The target is a STAS/SEC14 domain-containing protein from Hymenobacter.

Target sequence: MRLLDLYNQDEQLYCSIQLDRANEWIYATWMGYVPTDDAERGAEAYLSSLKHFTCPYLLNDNSRISGPWFDSTTWLEHVWAPVASELGLRYIAHVTPPDMLDTTADVADRRPFGNQFELQIFDDMAAAQEWLHSKQQLIRQAG

Starting minibinder sequence: SEYRRLMAEAKSRYRELMRKNEARIRRDAAAGDPRSAVALRAIERGTGGAAVSAVVNEDEKRQAEEIAEIYRRAILADPQ

Predicted complex (target, then binder):
């Protein structure tokens, strides 16, 4: 189910947020060059989706972006993440372009979100999906 | 709306905080602080998050916490 599509100043789709009802997660897709202001608008739109229903799982697909995602990292760490965690986010599977895997993994290894929620980096969509399924299974077995 | 006004305030205050933080990092790097020099290079490459966090001072942390509270109120209190 499509929740929201965001367009940049050139009227190009740069972020799409969907509820995957079959897999019970939010699927956010990003594409092209995403400057800081556009990235912040997309992260805000994701939070707005969580106001309407609780979903602990985010599949964040950056496989089609160009350029750095790191311009917003400090804001994500100090402002966005505490609110996302309070709204119920628990697991992010982040799919990165292959040429950004090492850089993205280095940022994730710093654990910028601490214990608020888990972030795992992938360069393979199927692996990211399997990881989210494994987290869903653990919670269902524990509860 | 109240939601949009608070979100615009939070974003505006955060941008100003980051401008002040970068200016301080530039001054400290010019004065020879090696951690600030690392942070400055990361800012120039667009990879600044971790290196900038390492040199954030207590006043900047406090301001970031205030901004996060405005953001939280906007997101959580909005009745939809």
């Amino acid at each position: 189910m499509r929740l929201l599509d965001l367009y940049n100043q050139d009227e190009q789709l740069y972020c799409s947020i969907q509820l995957d009802r079959a897999n019970e997660w939010i699927y956010a897709t990003w594409m092209g060059y995403v400057p800081t202001d556009d990235a912040e608008r997309g992260a805000e739109a994701y939070l707005s989706s969580l106001k309407h229903f609780t979903c602990p799982y985010l599949l964040n697909d950056n496989s089609r972006i160009s350029g750095p995602w790191f311009d917003s990292t400090t804001w994500l760490e100090h402002v966005w993440a505490p609110v996302a965690s309070e709204l119920g986010l628990r697991y992010i599977a982040h799919v990165t372009p292959p040429d950004m895997l090492d850089t993205t993994a280095d940022v994730a290894d710093r654990r910028p979100f601490g214990n608020q929620f888990e972030l795992q980096i992938f360069d393979d969509m199927a692996a990211a999906q399997e990881w989210l399924h494994s987290k869903q299974q653990l919670i269902r077995q524990a509860g | 709306s109240e939601y949009r006004r608070l979100m615009a305030e939070a974003k505006s205050r955060y941008r100003e905080l980051m401008r002040k933080n970068e200016a301080r990092i530039r001054r400290d790097a010019a004065a020879g602080d090696p951690r600030s020099a690392v942070a400055l290079r990361a800012i120039e490459r667009g990879t600044g998050g971790a290196a900038v966090s390492a040199v954030v001072n207590e006043d900047e942390k406090r301001q970031a916490e205030e901004i996060a509270e405005i953001y939280r109120r906007a997101i959580l209190a909005d009745p939809q």

Nothing here is measured in a lab: every structure and every effect comes from a computer prediction.

The first variant, Y14I/Y71H, is predicted to be harmful. In the starting binder, Y14 hydrogen bonds to the backbone of target W75 and rests against W75 and V79, while binder Y71 covers target L47, W75, V79 and V83. With both replaced, the binder cannot be placed reliably. Disruption of this hydrophobic cluster is a likely cause, though the two substitutions cannot be judged separately.

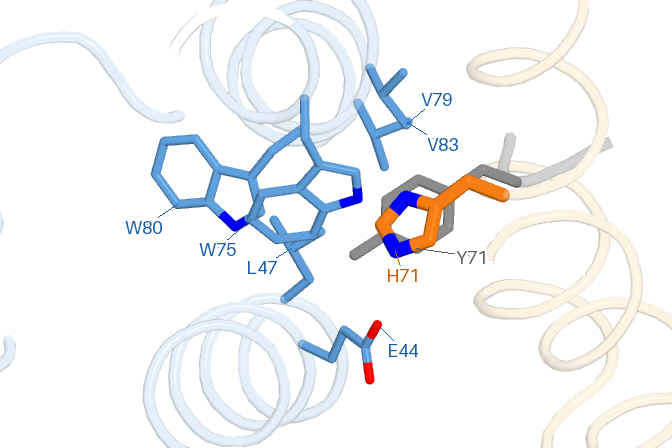
Y71H near target L47, W75, V79 and V83, with the old side chain in gray, the new one in orange and target residues in blue. The close-ups each come from a single predicted structure, whose polar contacts are dashed; only those that persist from model to model count as bonds in the text.

With K11Q, the modelled interaction gets weaker. Binder K11, on helix 1, forms a salt bridge with target E44, and the variant has no convincing docked position. Glutamine is polar but neutral, which suggests that the positive charge matters.

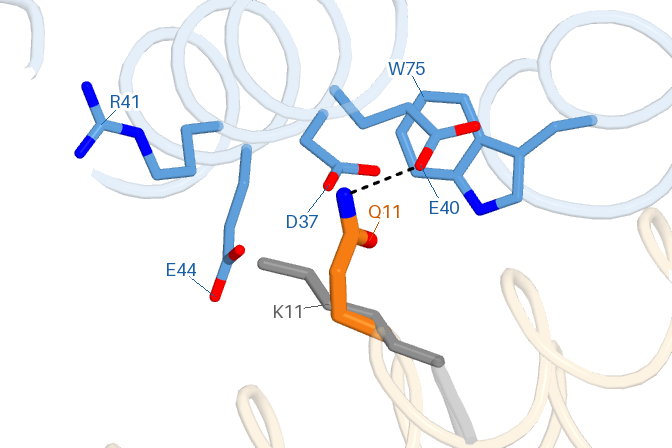
K11Q beside target D37, E40, R41 and E44.

M7L is predicted to be harmless but brings no gain, so it is not kept. Leucine on helix 1 leans on target E44 just as methionine does, and either seems adequate. Elsewhere, the salt bridge from binder D78 to target K51 disappears without evident cost.

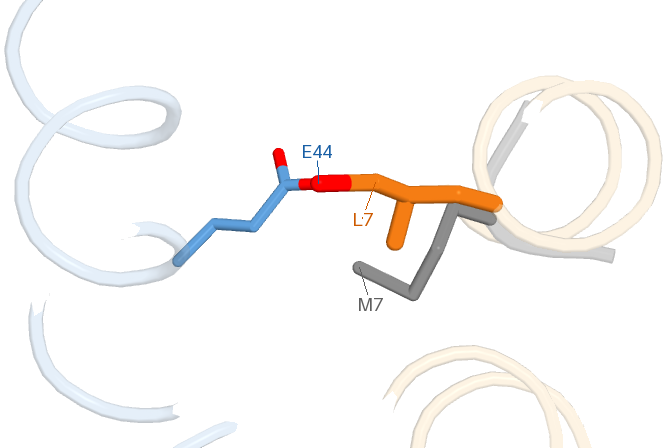
M7L next to target E44.

The calculation disfavors K11Y/A64E. Tyrosine removes the charge that pairs with target E44, while glutamate puts a larger, charged group on helix 4 where alanine sits against target H78. The complex is too uncertain to read new contacts from. Losing the lysine could be enough, so the effect of A64E remains open.

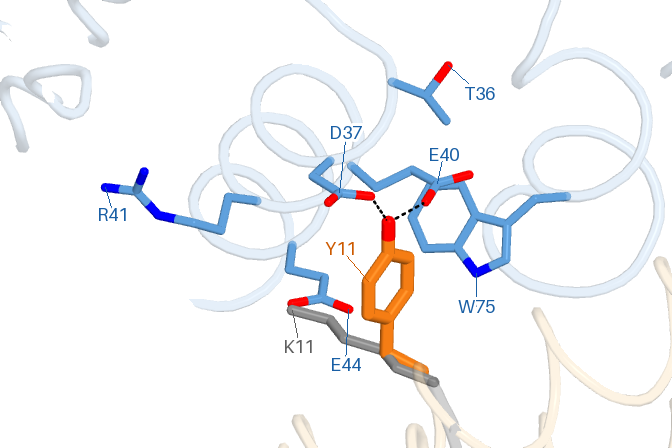
K11Y with target E40, R41, E44 and W75.

K11N/R15K also comes out behind in the prediction. In the parent sequence, these helix 1 residues form salt bridges with target E44 and D37, respectively, whereas the variant gives no dependable arrangement. Since position 15 stays positive, the neutral residue at 11 is the likelier culprit.

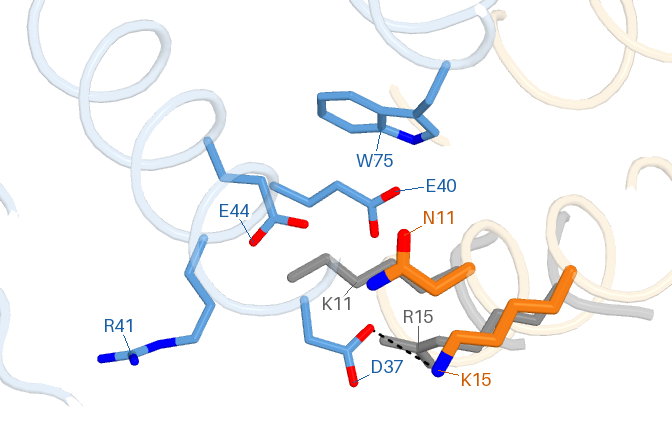
K11N/R15K alongside target D37, E40 and E44.

Y14D makes the modelled interface deteriorate. The ring that lies on target W75 and V79 gives way to a short carboxylate, and the binder's placement becomes uncertain. Aspartate probably cannot reach the W75 backbone, and a charge is costly to bury among nonpolar groups.

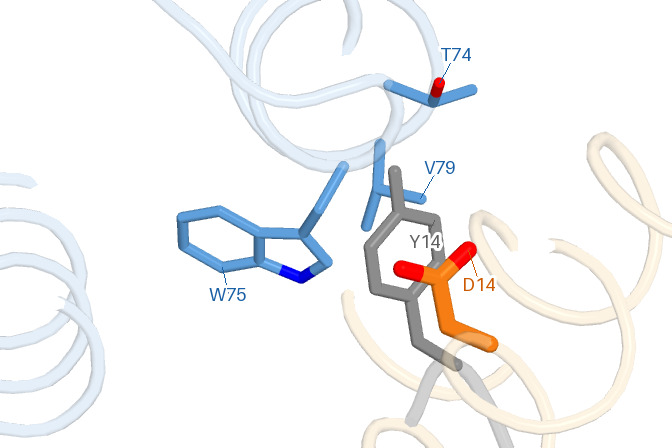
Y14D near target T74, W75 and V79.

R15N leaves the prediction about where it was and is not adopted. Asparagine gives up the salt bridge to target D37 and finds no lasting partner, while binder K11 gains a bridge to target E40. The D37 pairing thus looks dispensable, or at least replaceable.

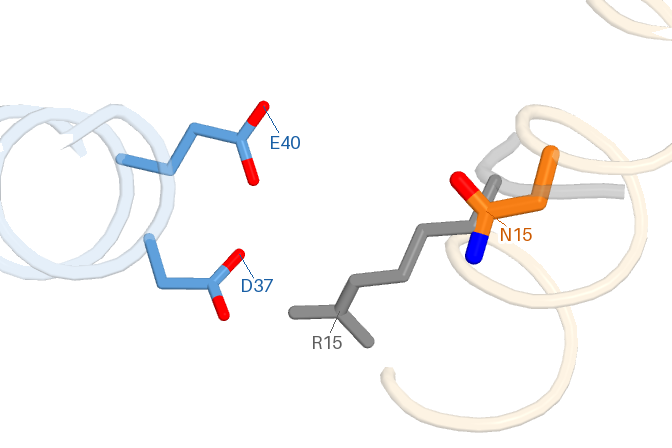
R15N with target D37 and E40.

Q80H makes no real difference to the calculation. The binder's terminal glutamine only grazes target K51 and H52, whereas histidine hydrogen bonds to H52 through its backbone. Binder G49 also gains a backbone hydrogen bond to target T74, but binder D78 loses its bridge to target K51. The changes may offset each other, and the parent sequence stays.

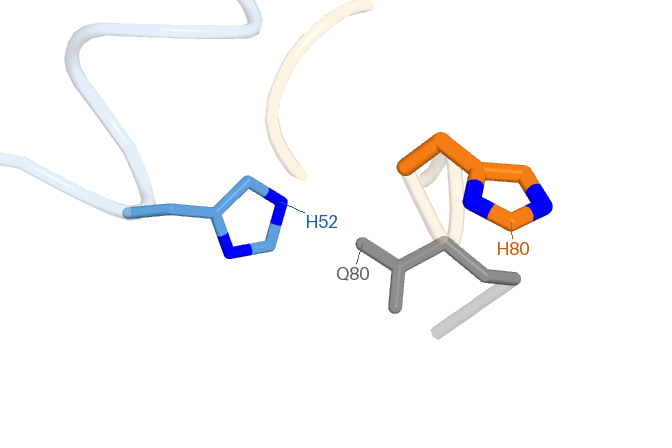
Q80H beside target H52, with the old binder superimposed on the new pose.

I67V is likewise predicted to be harmless, and is set aside. Valine on helix 4 settles against target V79, which isoleucine only brushes. Either branched hydrophobic side chain apparently serves here.

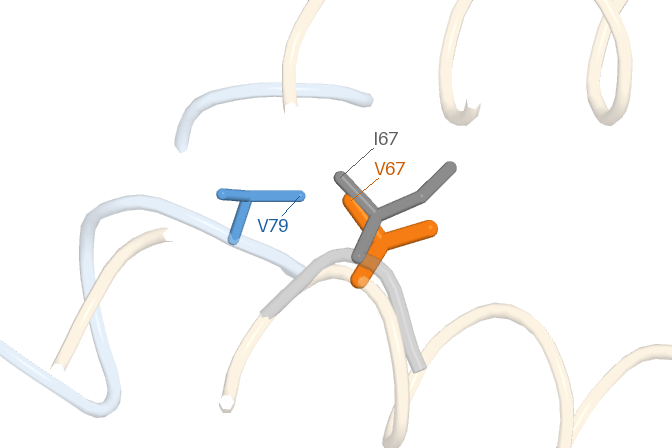
I67V next to target V79.

V52H/S53H comes out level with the parent sequence in the prediction and is not retained. On helix 3, position 52 still makes only glancing contact with target T74. Histidine at 53 hydrogen bonds to target E77, as serine does, and adds packing against E77 and target R110. There seems to be room for larger residues, but no reward for filling it.

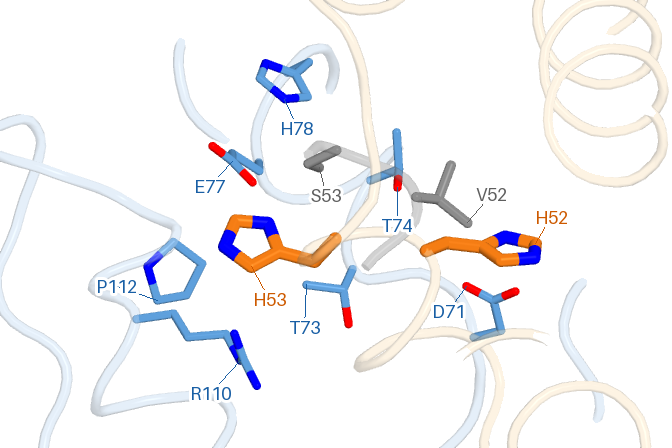
V52H/S53H among target T74, E77, H78 and R110.

With Q80E, the modelled interaction is essentially unchanged, and glutamine stays. The glutamate skims target K51 without forming a salt bridge, perhaps because a chain end is too mobile to hold opposite charges together.

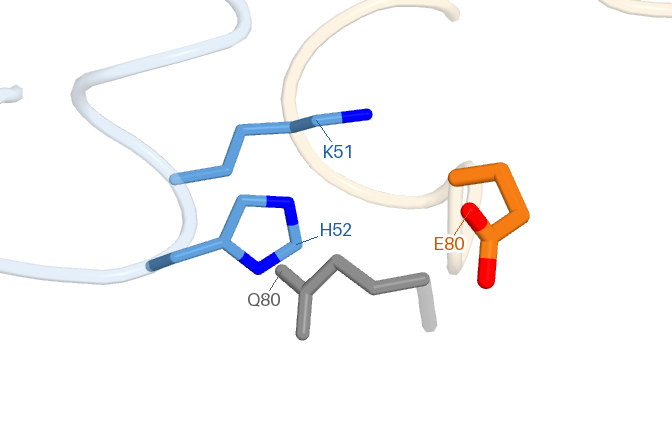
Q80E near target K51 and H52.

Y14A is disfavored by the calculation. Alanine has neither the ring that covers target W75 and V79 nor a hydroxyl for the W75 backbone, and no trustworthy complex emerges. Because alanine adds no charge, the simplest reading of this and the earlier substitutions at 14 is that the tyrosine itself is missed.

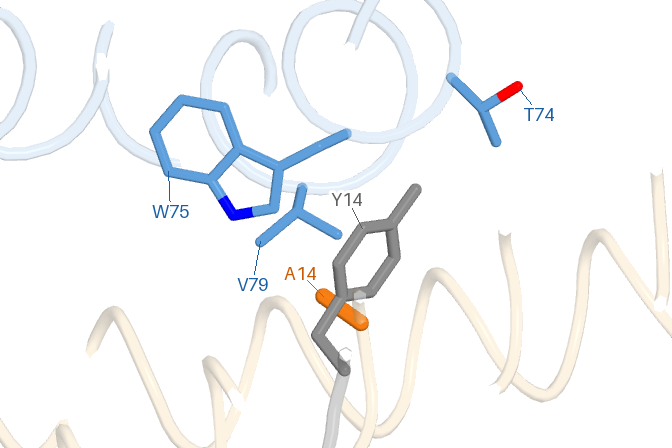
Y14A with target T74, W75 and V79.

With Y71L, the modelled interaction gets much stronger, and this variant becomes the parent sequence. Leucine on helix 4 touches the same target residues as tyrosine: L47, W75, V79 and V83. Around it, binder G49 gains a backbone hydrogen bond to target T74, and binder V56 and R72 pack against target H78 and E86, respectively, although the bridge from binder D78 to target K51 goes. A smaller, wholly nonpolar side chain plausibly fits the hydrophobic patch better and lets the binder seat more closely.

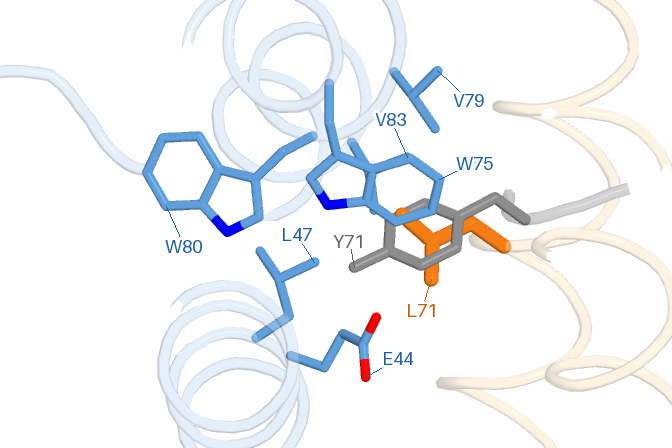
Y71L among target L47, W75, V79, W80 and V83.

R4E/R72K comes out ahead in the prediction, and both substitutions are carried forward. Position 4, on helix 1, has no persistent target contact before or after. Lysine at 72, on helix 4, keeps arginine's packing against target V83 and E86 and its salt bridge to E86. The one new feature, binder E69 approaching the like-charged target E86, should if anything be unfavorable. The contacts do not explain the gain, and neither substitution can be credited alone.

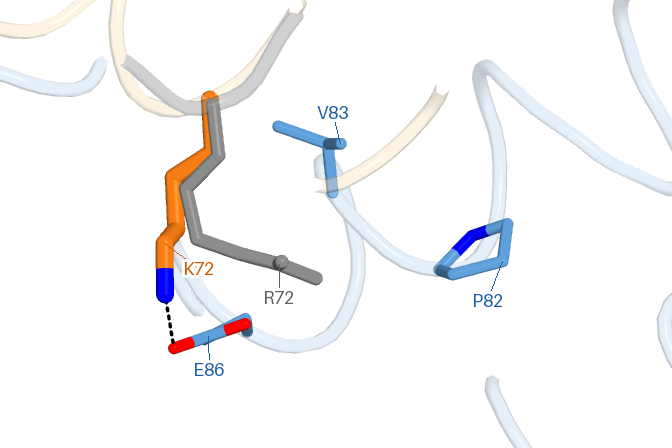
R72K beside target P82, V83 and E86.

The modelled interface deteriorates with K61A. The helix 4 lysine lies against target H78, a contact that alanine loses, and binder K11 also lets go of target E40. Lysine's long aliphatic stem probably supplies packing that a methyl group cannot.

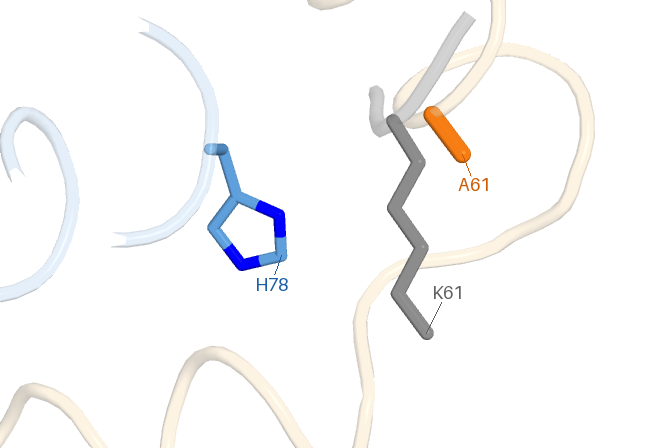
K61A next to target H78.

D33S is predicted to be harmful. Neither aspartate nor serine in this binder loop engages the target, yet binder L71 loses its contact with target W75. An indirect effect on the binder's shape is possible, but the local contacts offer no explanation.

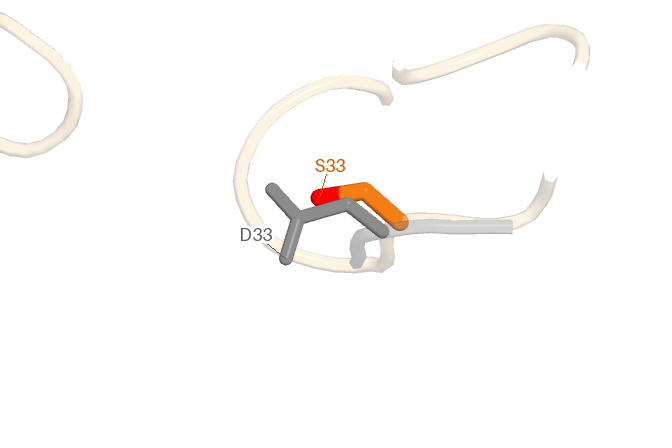
D33S, with the old binder superimposed on the new pose and no target residue near enough to draw.

The modelled interface improves with A10V, which joins the parent sequence. Alanine at this helix 1 position makes no consistent contact, whereas valine reaches target W75. Its extra methyl groups appear to extend the hydrophobic cover that binder Y14 and L71 give this tryptophan.

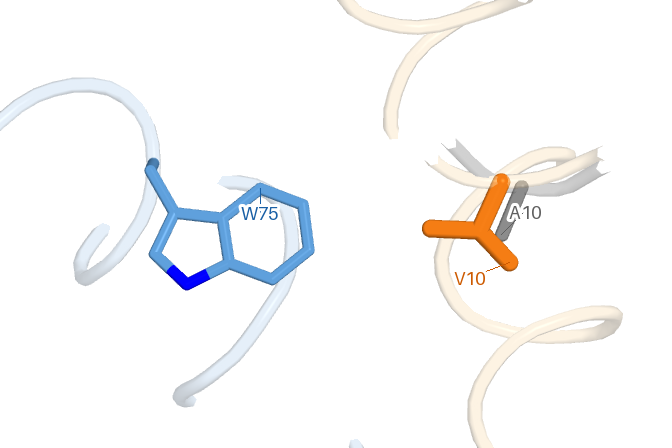
A10V beside target W75.

A64N/P79Q comes out behind in the prediction. Asparagine on helix 4 touches target V79 as well as H78, and loop position 79 remains at the fringe of target K51. Some contacts form elsewhere, but binder M18 leaves target T74, and binder D78 and Q80 lose hydrogen bonds to target S48 and H52. A polar amide may sit poorly against valine, or removing proline may loosen the tail; the pair does not tell us which.

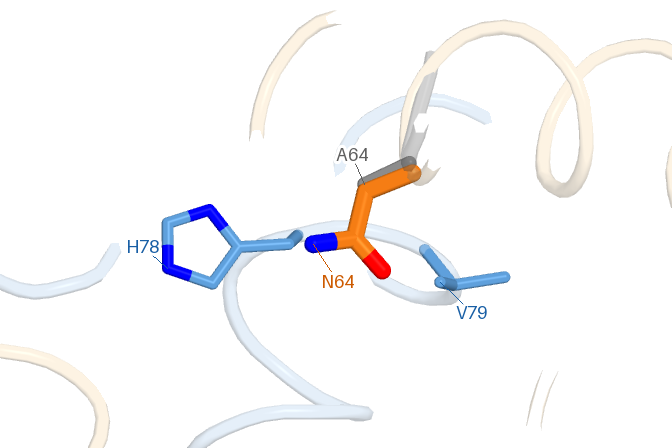
A64N with target H78 and V79.

L71M weakens the modelled interaction, so leucine stays. Methionine still meets target L47, W75, V79 and V83, while binder D78 loses its hydrogen bond to target S48. As tyrosine, methionine and leucine all reach the same partners, leucine's advantage probably lies in its compact, branched shape.

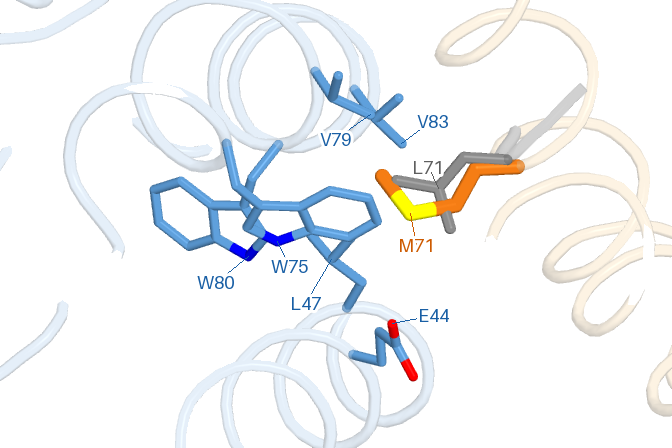
L71M among target L47, W75, V79 and V83.

The best design overall is R4E/A10V/Y71L/R72K, which comes out far ahead of the start in the prediction and has a confidently modelled interface.

Final sequence: SEYERLMAEVKSRYRELMRKNEARIRRDAAAGDPRSAVALRAIERGTGGAAVSAVVNEDEKRQAEEIAEILKRAILADPQ

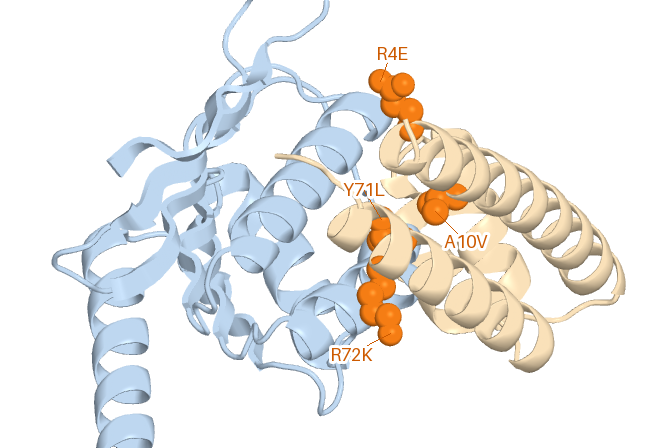
The whole final complex, with the target in pale blue, the binder in pale orange and the R4E/A10V/Y71L/R72K side chains as orange spheres.

What the predictions favor against this target is, above all, a close nonpolar fit over its L47, W75, V79 and V83. On the binder, that means leucine at 71 rather than tyrosine or methionine, valine rather than alanine at 10, and tyrosine at 14, which both packs and hydrogen bonds to the target backbone. Around this core, they favor lysine at 11 facing target E40 and E44, and the long lysine side chain at 61 against target H78. A positive residue at 72 pairs with target E86, though lysine there comes out ahead only in a variant that also has R4E.

The calculation is indifferent to the substitutions tried at binder positions 7, 52, 53, 67 and 80, and to R15N, even where they add contacts. It argues against neutralizing K11, replacing Y14 with a smaller residue, trimming K61 to alanine, or introducing A64N/P79Q together. It also favors keeping aspartate over serine at 33, even though that binder residue lies away from the target.